# Fitting a nanobody to the loops of a TIM barrel protein

A surface made largely of loops poses an awkward chemical problem. Charged side chains and exposed backbone are already well served by water, and a binder has to replace that water while covering the nonpolar groups in between. The site here was of that kind, on a xylose isomerase-like TIM barrel domain-containing protein from a Planctomycetaceae bacterium. All structures and binding outcomes below were predicted by a model, and none was measured in an assay.

Target sequence: MRIMVVMPTAATLPLIERKVAEYDIAVAVHNHGPGDKHFPTPGSAYDKIKNLDPRVGLCVDVGHTVRYGDDPYAAIEACADRVYDFHLKDVTSATAKGTTTILGRGVIDMPRLFRTLRKINYPGVLAFEYESEANDPLASVAESAGYARGILAGLDA

Starting nanobody: QVQLVESGGGLVQAGDSLRLACAASGITSSIFAMGWFRQAPGKEREYIARIQWVIGGTYYADSVKGRYTISRDNAKNTAYLQMNSLKPEDTANYYCAARLKSYKGDDPEDYDYWGQGTQVTVSS

Structure prediction before any mutation:
């Protein structure tokens, strides 16, 4: 089943629920951190969607969660039954001033994050999000991918 | 409204494998998760495994972890339970169940629709 990432308001959730039923698609509501009036955290979205059509779930943005001051590991476990996608990124600080950085260079405990995903038996693809204005974004993406592969290999050993 | 039909039960020897199937029909797009339970004579229904219907996340009771695998085929609206290394204590009537709501637990009361069951008998 195809999963579309969306950034709705609470007021548009009924329309989204009708659309998932009409087109038989899944959607994942993305949390967007301290500046988002509607869904700054995974828990805030979960509370609104947990009783909706099963095809409405969450896309957890770990970086935005940490920037809001939330515990991303606890949030993932609390929302586990509706976690349908992830936007994986590292951030320079656990505050609203934090910015996206290369995986492993920030403040997120990536090994713990990957263990948490294993604990909830997350079967999906991990998409990482890179918003930095680095001079060589391809090299930054490659470093992040290599770091993630190294952690996953270490967990498999 | 969801209807569930189990198949694949039977008599096997200890150490054998069996694969159960649960075909779902009706308003199957409303299914949040499919589960397998079992009930031995004189016992309460025991949770075995659950698969989340959209993303495919799987969960297992400790008693069967490592021996049983739950899977799904969404095109056929069918859940499967692969049972390996069967033991006589696995003898039970096996029930497929579907739930429409996002619950944290796996008690029988958390499931909304039930199949009629399929008997699995494991001889020593």

Numbering runs sequentially along each chain, with no antibody scheme. At the start, F32 in the binder's CDR1 lay against the target's P54, D81 and R82. In CDR2, Q52, V54 and I55 gathered around the target's Y84, while binder T58 and Y59 hydrogen-bonded to target N121 and I120, respectively. S102 in CDR3 bonded to the target's D81. Each round edited the working design, the best found up to then, and was judged against it.

## The flanks of CDR2 and CDR3

Round 1 tried T58D in CDR2, and computed binding went down. The threonine had made a backbone hydrogen bond to the target's N121, whereas the variant could not be placed on the target reliably. Aspartate has the same backbone, so that contact alone did not explain the loss. The added charge or the missing branched side chain may have unsettled the loop.

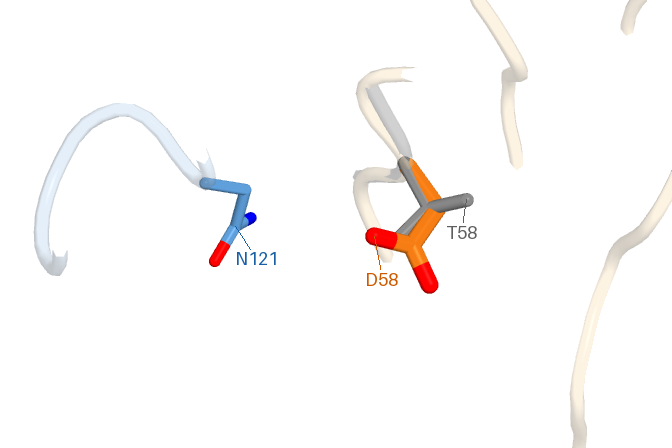
T58D, overlaid on the earlier design's pose near target N121, with the old side chain gray, the new one orange and target residues blue. Here and below, any dashes link polar atoms that lie close in one sampled model; only those that persist from model to model count as bonds in the text.

With K104T in CDR3, round 2 left computed binding about level. The lysine had only grazed the target's E77 and A78, and the threonine made no lasting contact. Binder S102 lost its bond to target D81 at no evident net cost. The lysine seemed to contribute little, but with nothing gained it stayed.

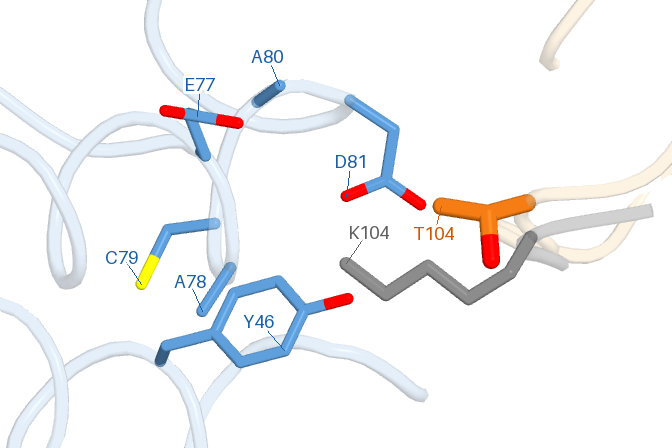
K104T beside target E77, A78 and D81.

## CDR1 and the target's P54 and D81

Computed binding went down in round 3, with F32P. The phenylalanine had covered the target's P54, D81 and R82, and with proline no dependable pose emerged. Proline has little reach, lacks an amide hydrogen and restricts the backbone, any of which could have disturbed CDR1.

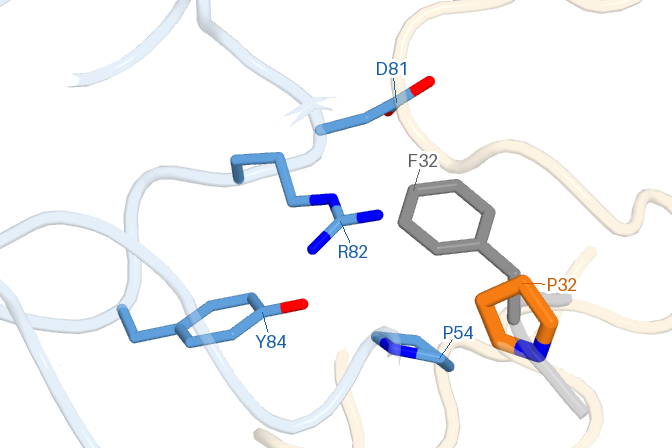
F32P near target P54, D81 and R82.

Round 4 put F32N at the same position, and computed binding went up. Asparagine gave up the packing on the target's D81 and R82, but stayed against P54 and hydrogen-bonded to D81. An amide can donate to a carboxylate as a phenyl ring cannot, which probably suited this polar spot. Binder S30 also settled against target P54 and R55, and binder I55 reached target Y122, although binder V54 left target P54. F32N entered the working design.

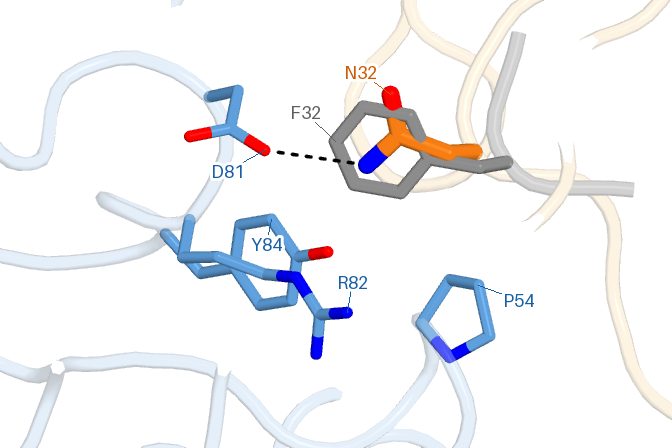
F32N with target P54, D81, R82 and Y84.

## CDR2 and CDR3 across the site

Round 5 combined I55A and Y59F, both in CDR2, and computed binding went down sharply. The isoleucine had rested on the target's Y84, Y122 and P123. The tyrosine had packed against target I120 and N121 and bonded to the I120 backbone. The variant had no reliable pose. One edit removed nonpolar bulk and the other a hydroxyl, and their effects could not be separated.

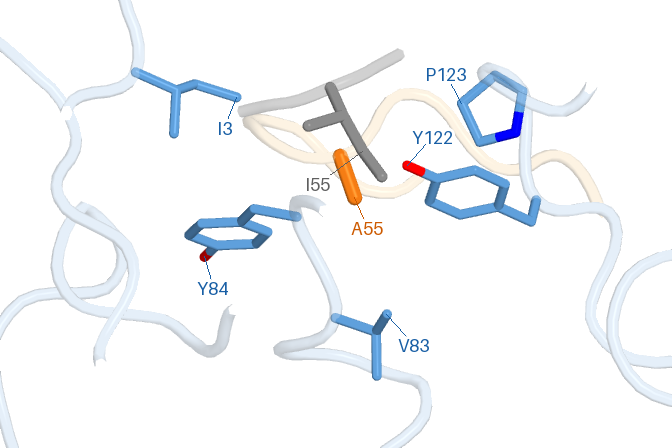
I55A facing target Y84, Y122 and P123.

The pairing of I55L and S102Q in round 6 also sent computed binding far down, leaving no trustworthy pose. Besides altering the shape presented to the target's Y84, Y122 and P123, it lengthened a serine that by now lay against target K50 and bonded to its backbone. Glutamine may have been too long there, but this round could not assign the loss to either edit.

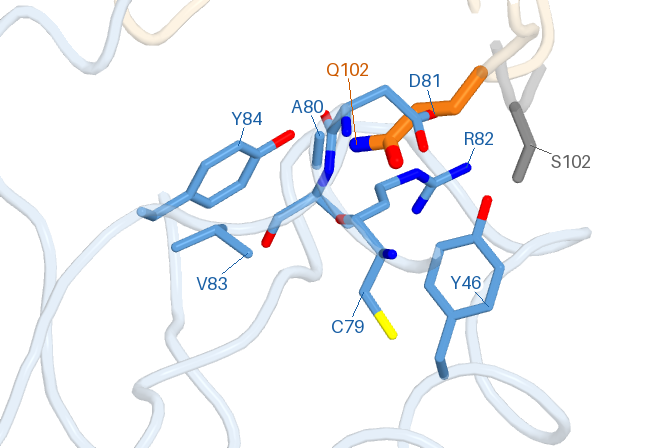
S102Q, overlaid on the earlier design's pose, near target Y46, D81 and R82.

In round 7, D107Y in CDR3 brought computed binding down. Neither residue held a steady contact with the target, yet binder S30 came off target P54 and R55, and binder N32 lost its bond to target D81. The effect was presumably indirect, perhaps through the shape of CDR3.

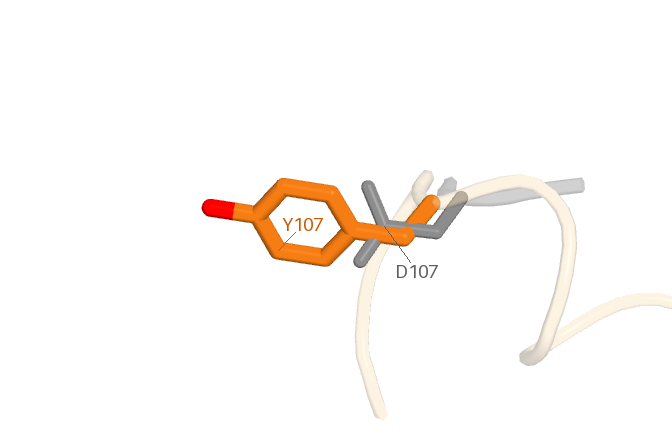
D107Y, with no target residue close enough to be drawn.

## The CDR1 edge of the interface

Round 8 introduced S30Y, and computed binding went up. Serine had touched the target's P54 and R55, while tyrosine spread along L52, D53 and P54 and hydrogen-bonded to E17. A broad ring with a polar tip plausibly suited this partly exposed loop. Binder V54 regained target P54, and binder K101 made a backbone hydrogen bond to target R82. The bond from binder N32 to target D81 disappeared, so the gain did not depend on it. S30Y joined F32N in the working design.

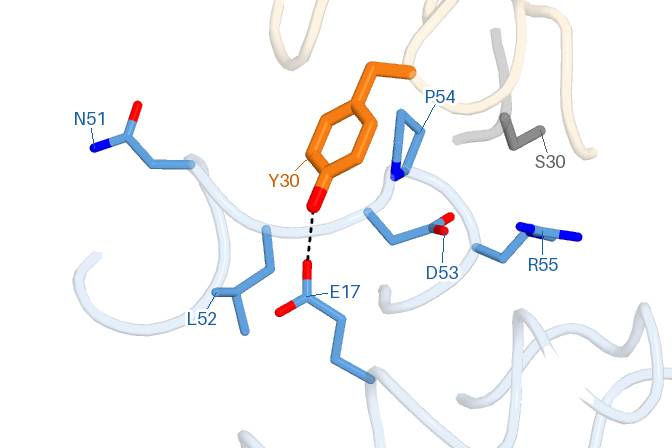
S30Y with target E17, L52, D53 and P54.

## The Y84 patch and its polar neighbors

I55L on its own, in round 9, took computed binding down. Leucine packed on the target's Y84 and P123 just as isoleucine had in the working design, so the contacts offered no explanation. Moving the branch point of the side chain may have subtly changed the fit.

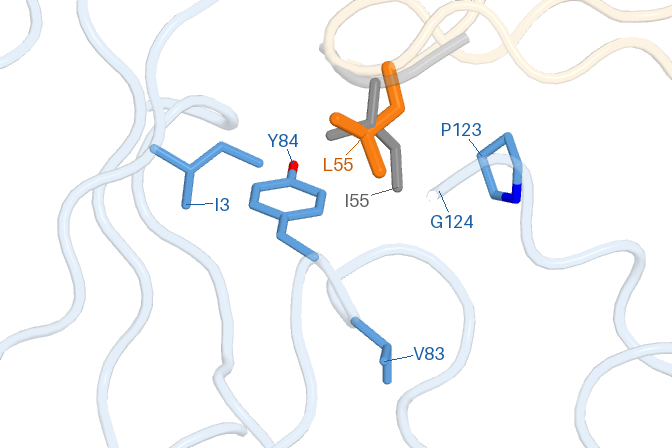
I55L against target Y84 and P123.

Computed binding went down again with round 10's Y103Q in CDR3. The tyrosine had lain against the target's D81 and made a backbone hydrogen bond to it, but glutamine hardly reached that residue. Binder Y30 also slipped off target L52. The ring may have held this stretch of backbone in position.

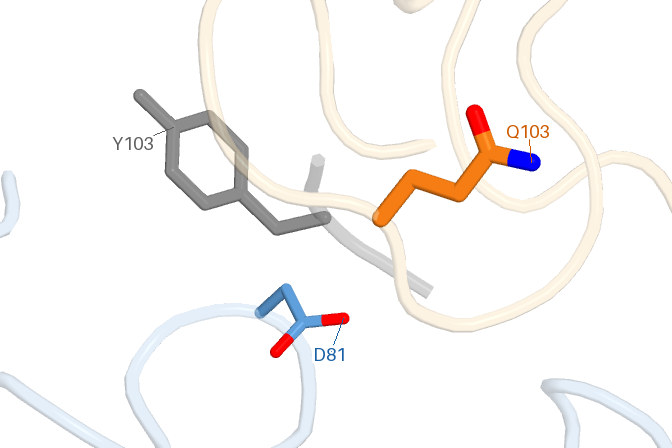
Y103Q beside target D81.

Round 11 made the edit S102N, and computed binding went down steeply. Serine had sat against the target's K50, whereas asparagine only brushed K50 and N51. Over in CDR1, binder Y30 lost its hold on target E17, L52 and P54. Even a modestly larger side chain seemed to shift the binder, which would also fit the earlier result with glutamine.

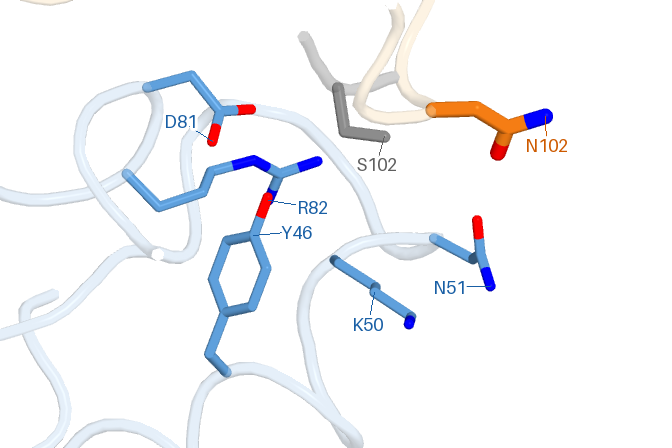
S102N near target K50, N51 and D81.

For I55G in round 12, computed binding went a long way down, and no convincing pose remained. Glycine removed the side chain that had covered the target's Y84 and P123, and added flexibility to CDR2. As the only edit, it gave better evidence than the paired alanine edit that the patch needed nonpolar bulk.

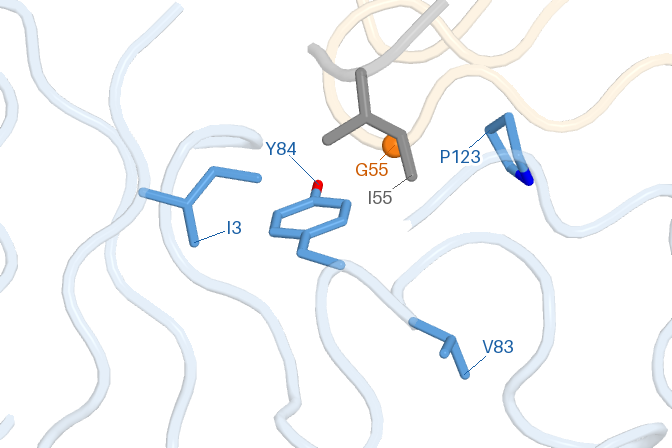
I55G opposite target Y84 and P123.

Round 13 tested Y30R, and computed binding went down heavily. Arginine formed salt bridges with the target's E17 and D53 and still packed on D53, but lacked the tyrosine's contact with L52 and P54. Binder K101 also lost its contacts with target N51 and R82. Exposed salt bridges compete with water, and these apparently could not make up for the ring's packing.

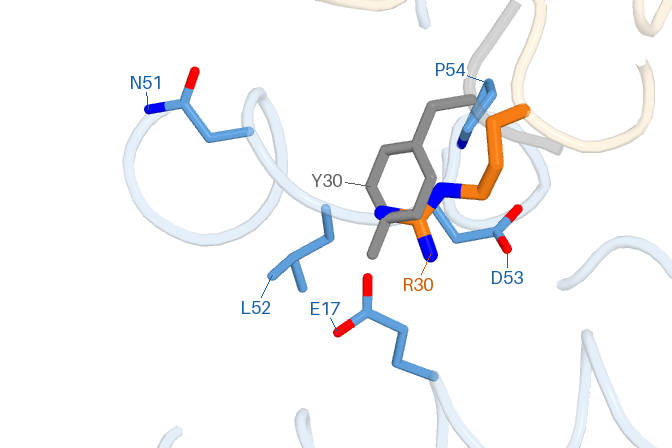
Y30R with target E17, D53 and P54.

I55P and S102P came together in round 14, and computed binding went down by a wide margin. The old residues had packed on the target's Y84 and P123 and on its K50, respectively, and the variant found no credible pose. Proline could have distorted either binder loop, so the cause remained open.

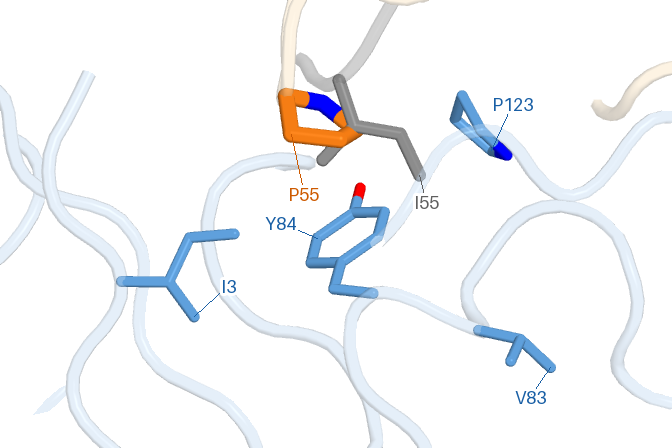
I55P near target Y84 and P123.

With I55W in round 15, computed binding went well down, a large loss. Tryptophan kept the isoleucine's partners, target Y84 and P123, and extended to I3, Y122 and G124. However, binder Q52 lost its hydrogen bond to target Y84 while coming against D81, and binder Y30 left target L52 and P54. The bulky indole probably won its extra surface by displacing the rest of the interface.

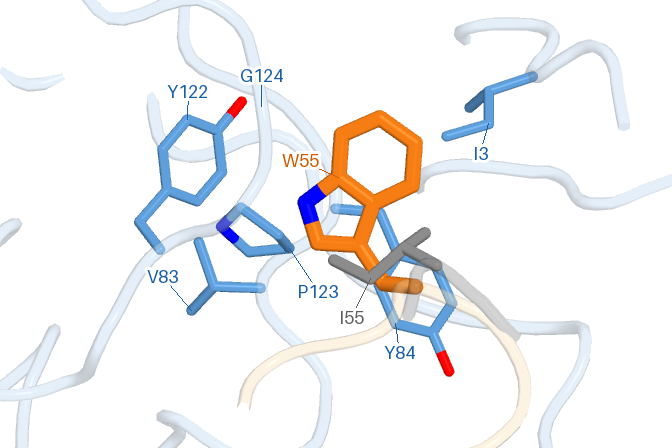
I55W among target I3, Y84, Y122, P123 and G124.

Round 16 tried Y103H, which drove computed binding far down. Histidine scarcely met the target's D81, giving up the tyrosine's packing and backbone bond. Binder Y30 lost target E17 and L52, and binder T58 lost its bond to target N121. As with glutamine, a smaller, more polar residue seemed unable to brace the loop, despite being aromatic this time.

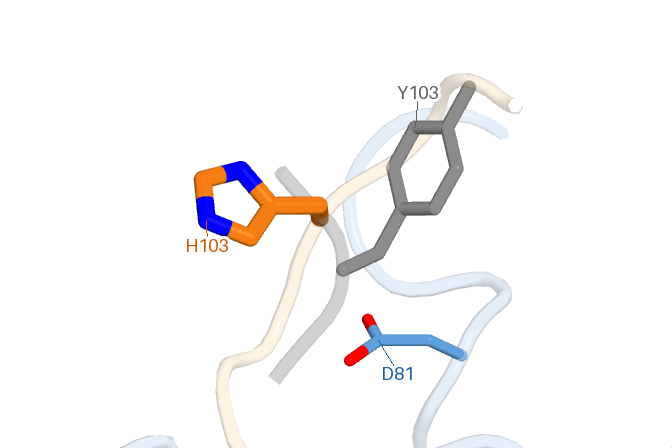
Y103H beside target D81.

## CDR2 along the target's I120 to P123

Round 17 paired I55L with G57N, and computed binding went up. Leucine kept the target's Y84 and P123 and added Y122. Glycine had barely met target N121 and P123, whereas asparagine hydrogen-bonded to the backbone of I120 and N121 and packed on P123. Binder N32 also recovered its bond to target D81. Since I55L alone had lowered computed binding on this same working design, the gain probably came from the asparagine, whose amide suits exposed backbone. G57N was never tried alone, so the edits may have cooperated. Both were kept.

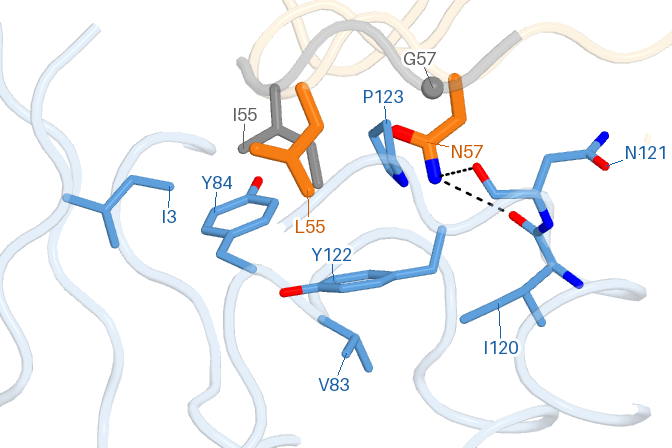
I55L and G57N with target Y84, I120, N121, Y122 and P123.

## The whole interface

That variant, carrying S30Y, F32N, I55L and G57N, was the best overall. Its computed binding was far above that of the starting design, and its interface was confidently predicted.

Final nanobody: QVQLVESGGGLVQAGDSLRLACAASGITSYINAMGWFRQAPGKEREYIARIQWVLGNTYYADSVKGRYTISRDNAKNTAYLQMNSLKPEDTANYYCAARLKSYKGDDPEDYDYWGQGTQVTVSS

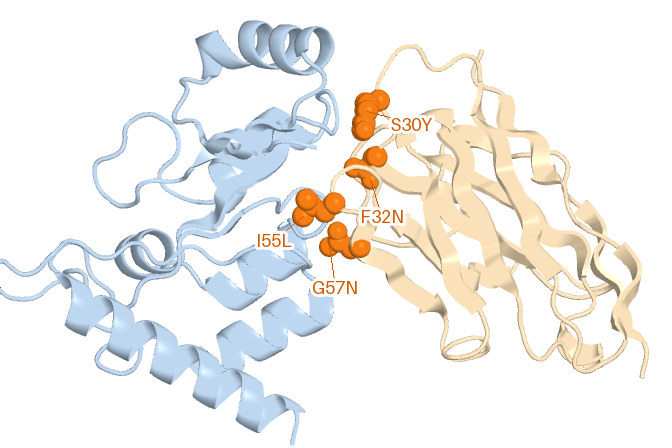
The final complex, with the target pale blue, the binder pale orange and side chains that differ from the start as orange spheres.

On the target's P54 and R55, the predictions favored tyrosine at binder position 30 over serine or arginine. Its bond to target E17 was absent from the final model, so packing looked like the more durable contribution. Position 32 did best with a small amide able to touch target P54 and bond to D81.

Around the target's Y84 and P123, they favored a medium-sized aliphatic residue at binder position 55, alongside V54, with leucine coming out ahead only when paired with N57. The target's I120 and N121 called for hydrogen-bonding partners, supplied by binder N57, Y59 and the backbone of T58. In CDR3, the predictions favored retaining Y103 and the small S102, which finally bonded to the target's K50 backbone, D81 and R82, while binder K101 engaged target N51.

The predictions argued against glycine or tryptophan at binder position 55, proline at 32, aspartate at 58, a larger side chain at 102, and trading ring packing for salt bridges at 30. They also favored leaving binder D107 in place, although it had no steady contact with the target.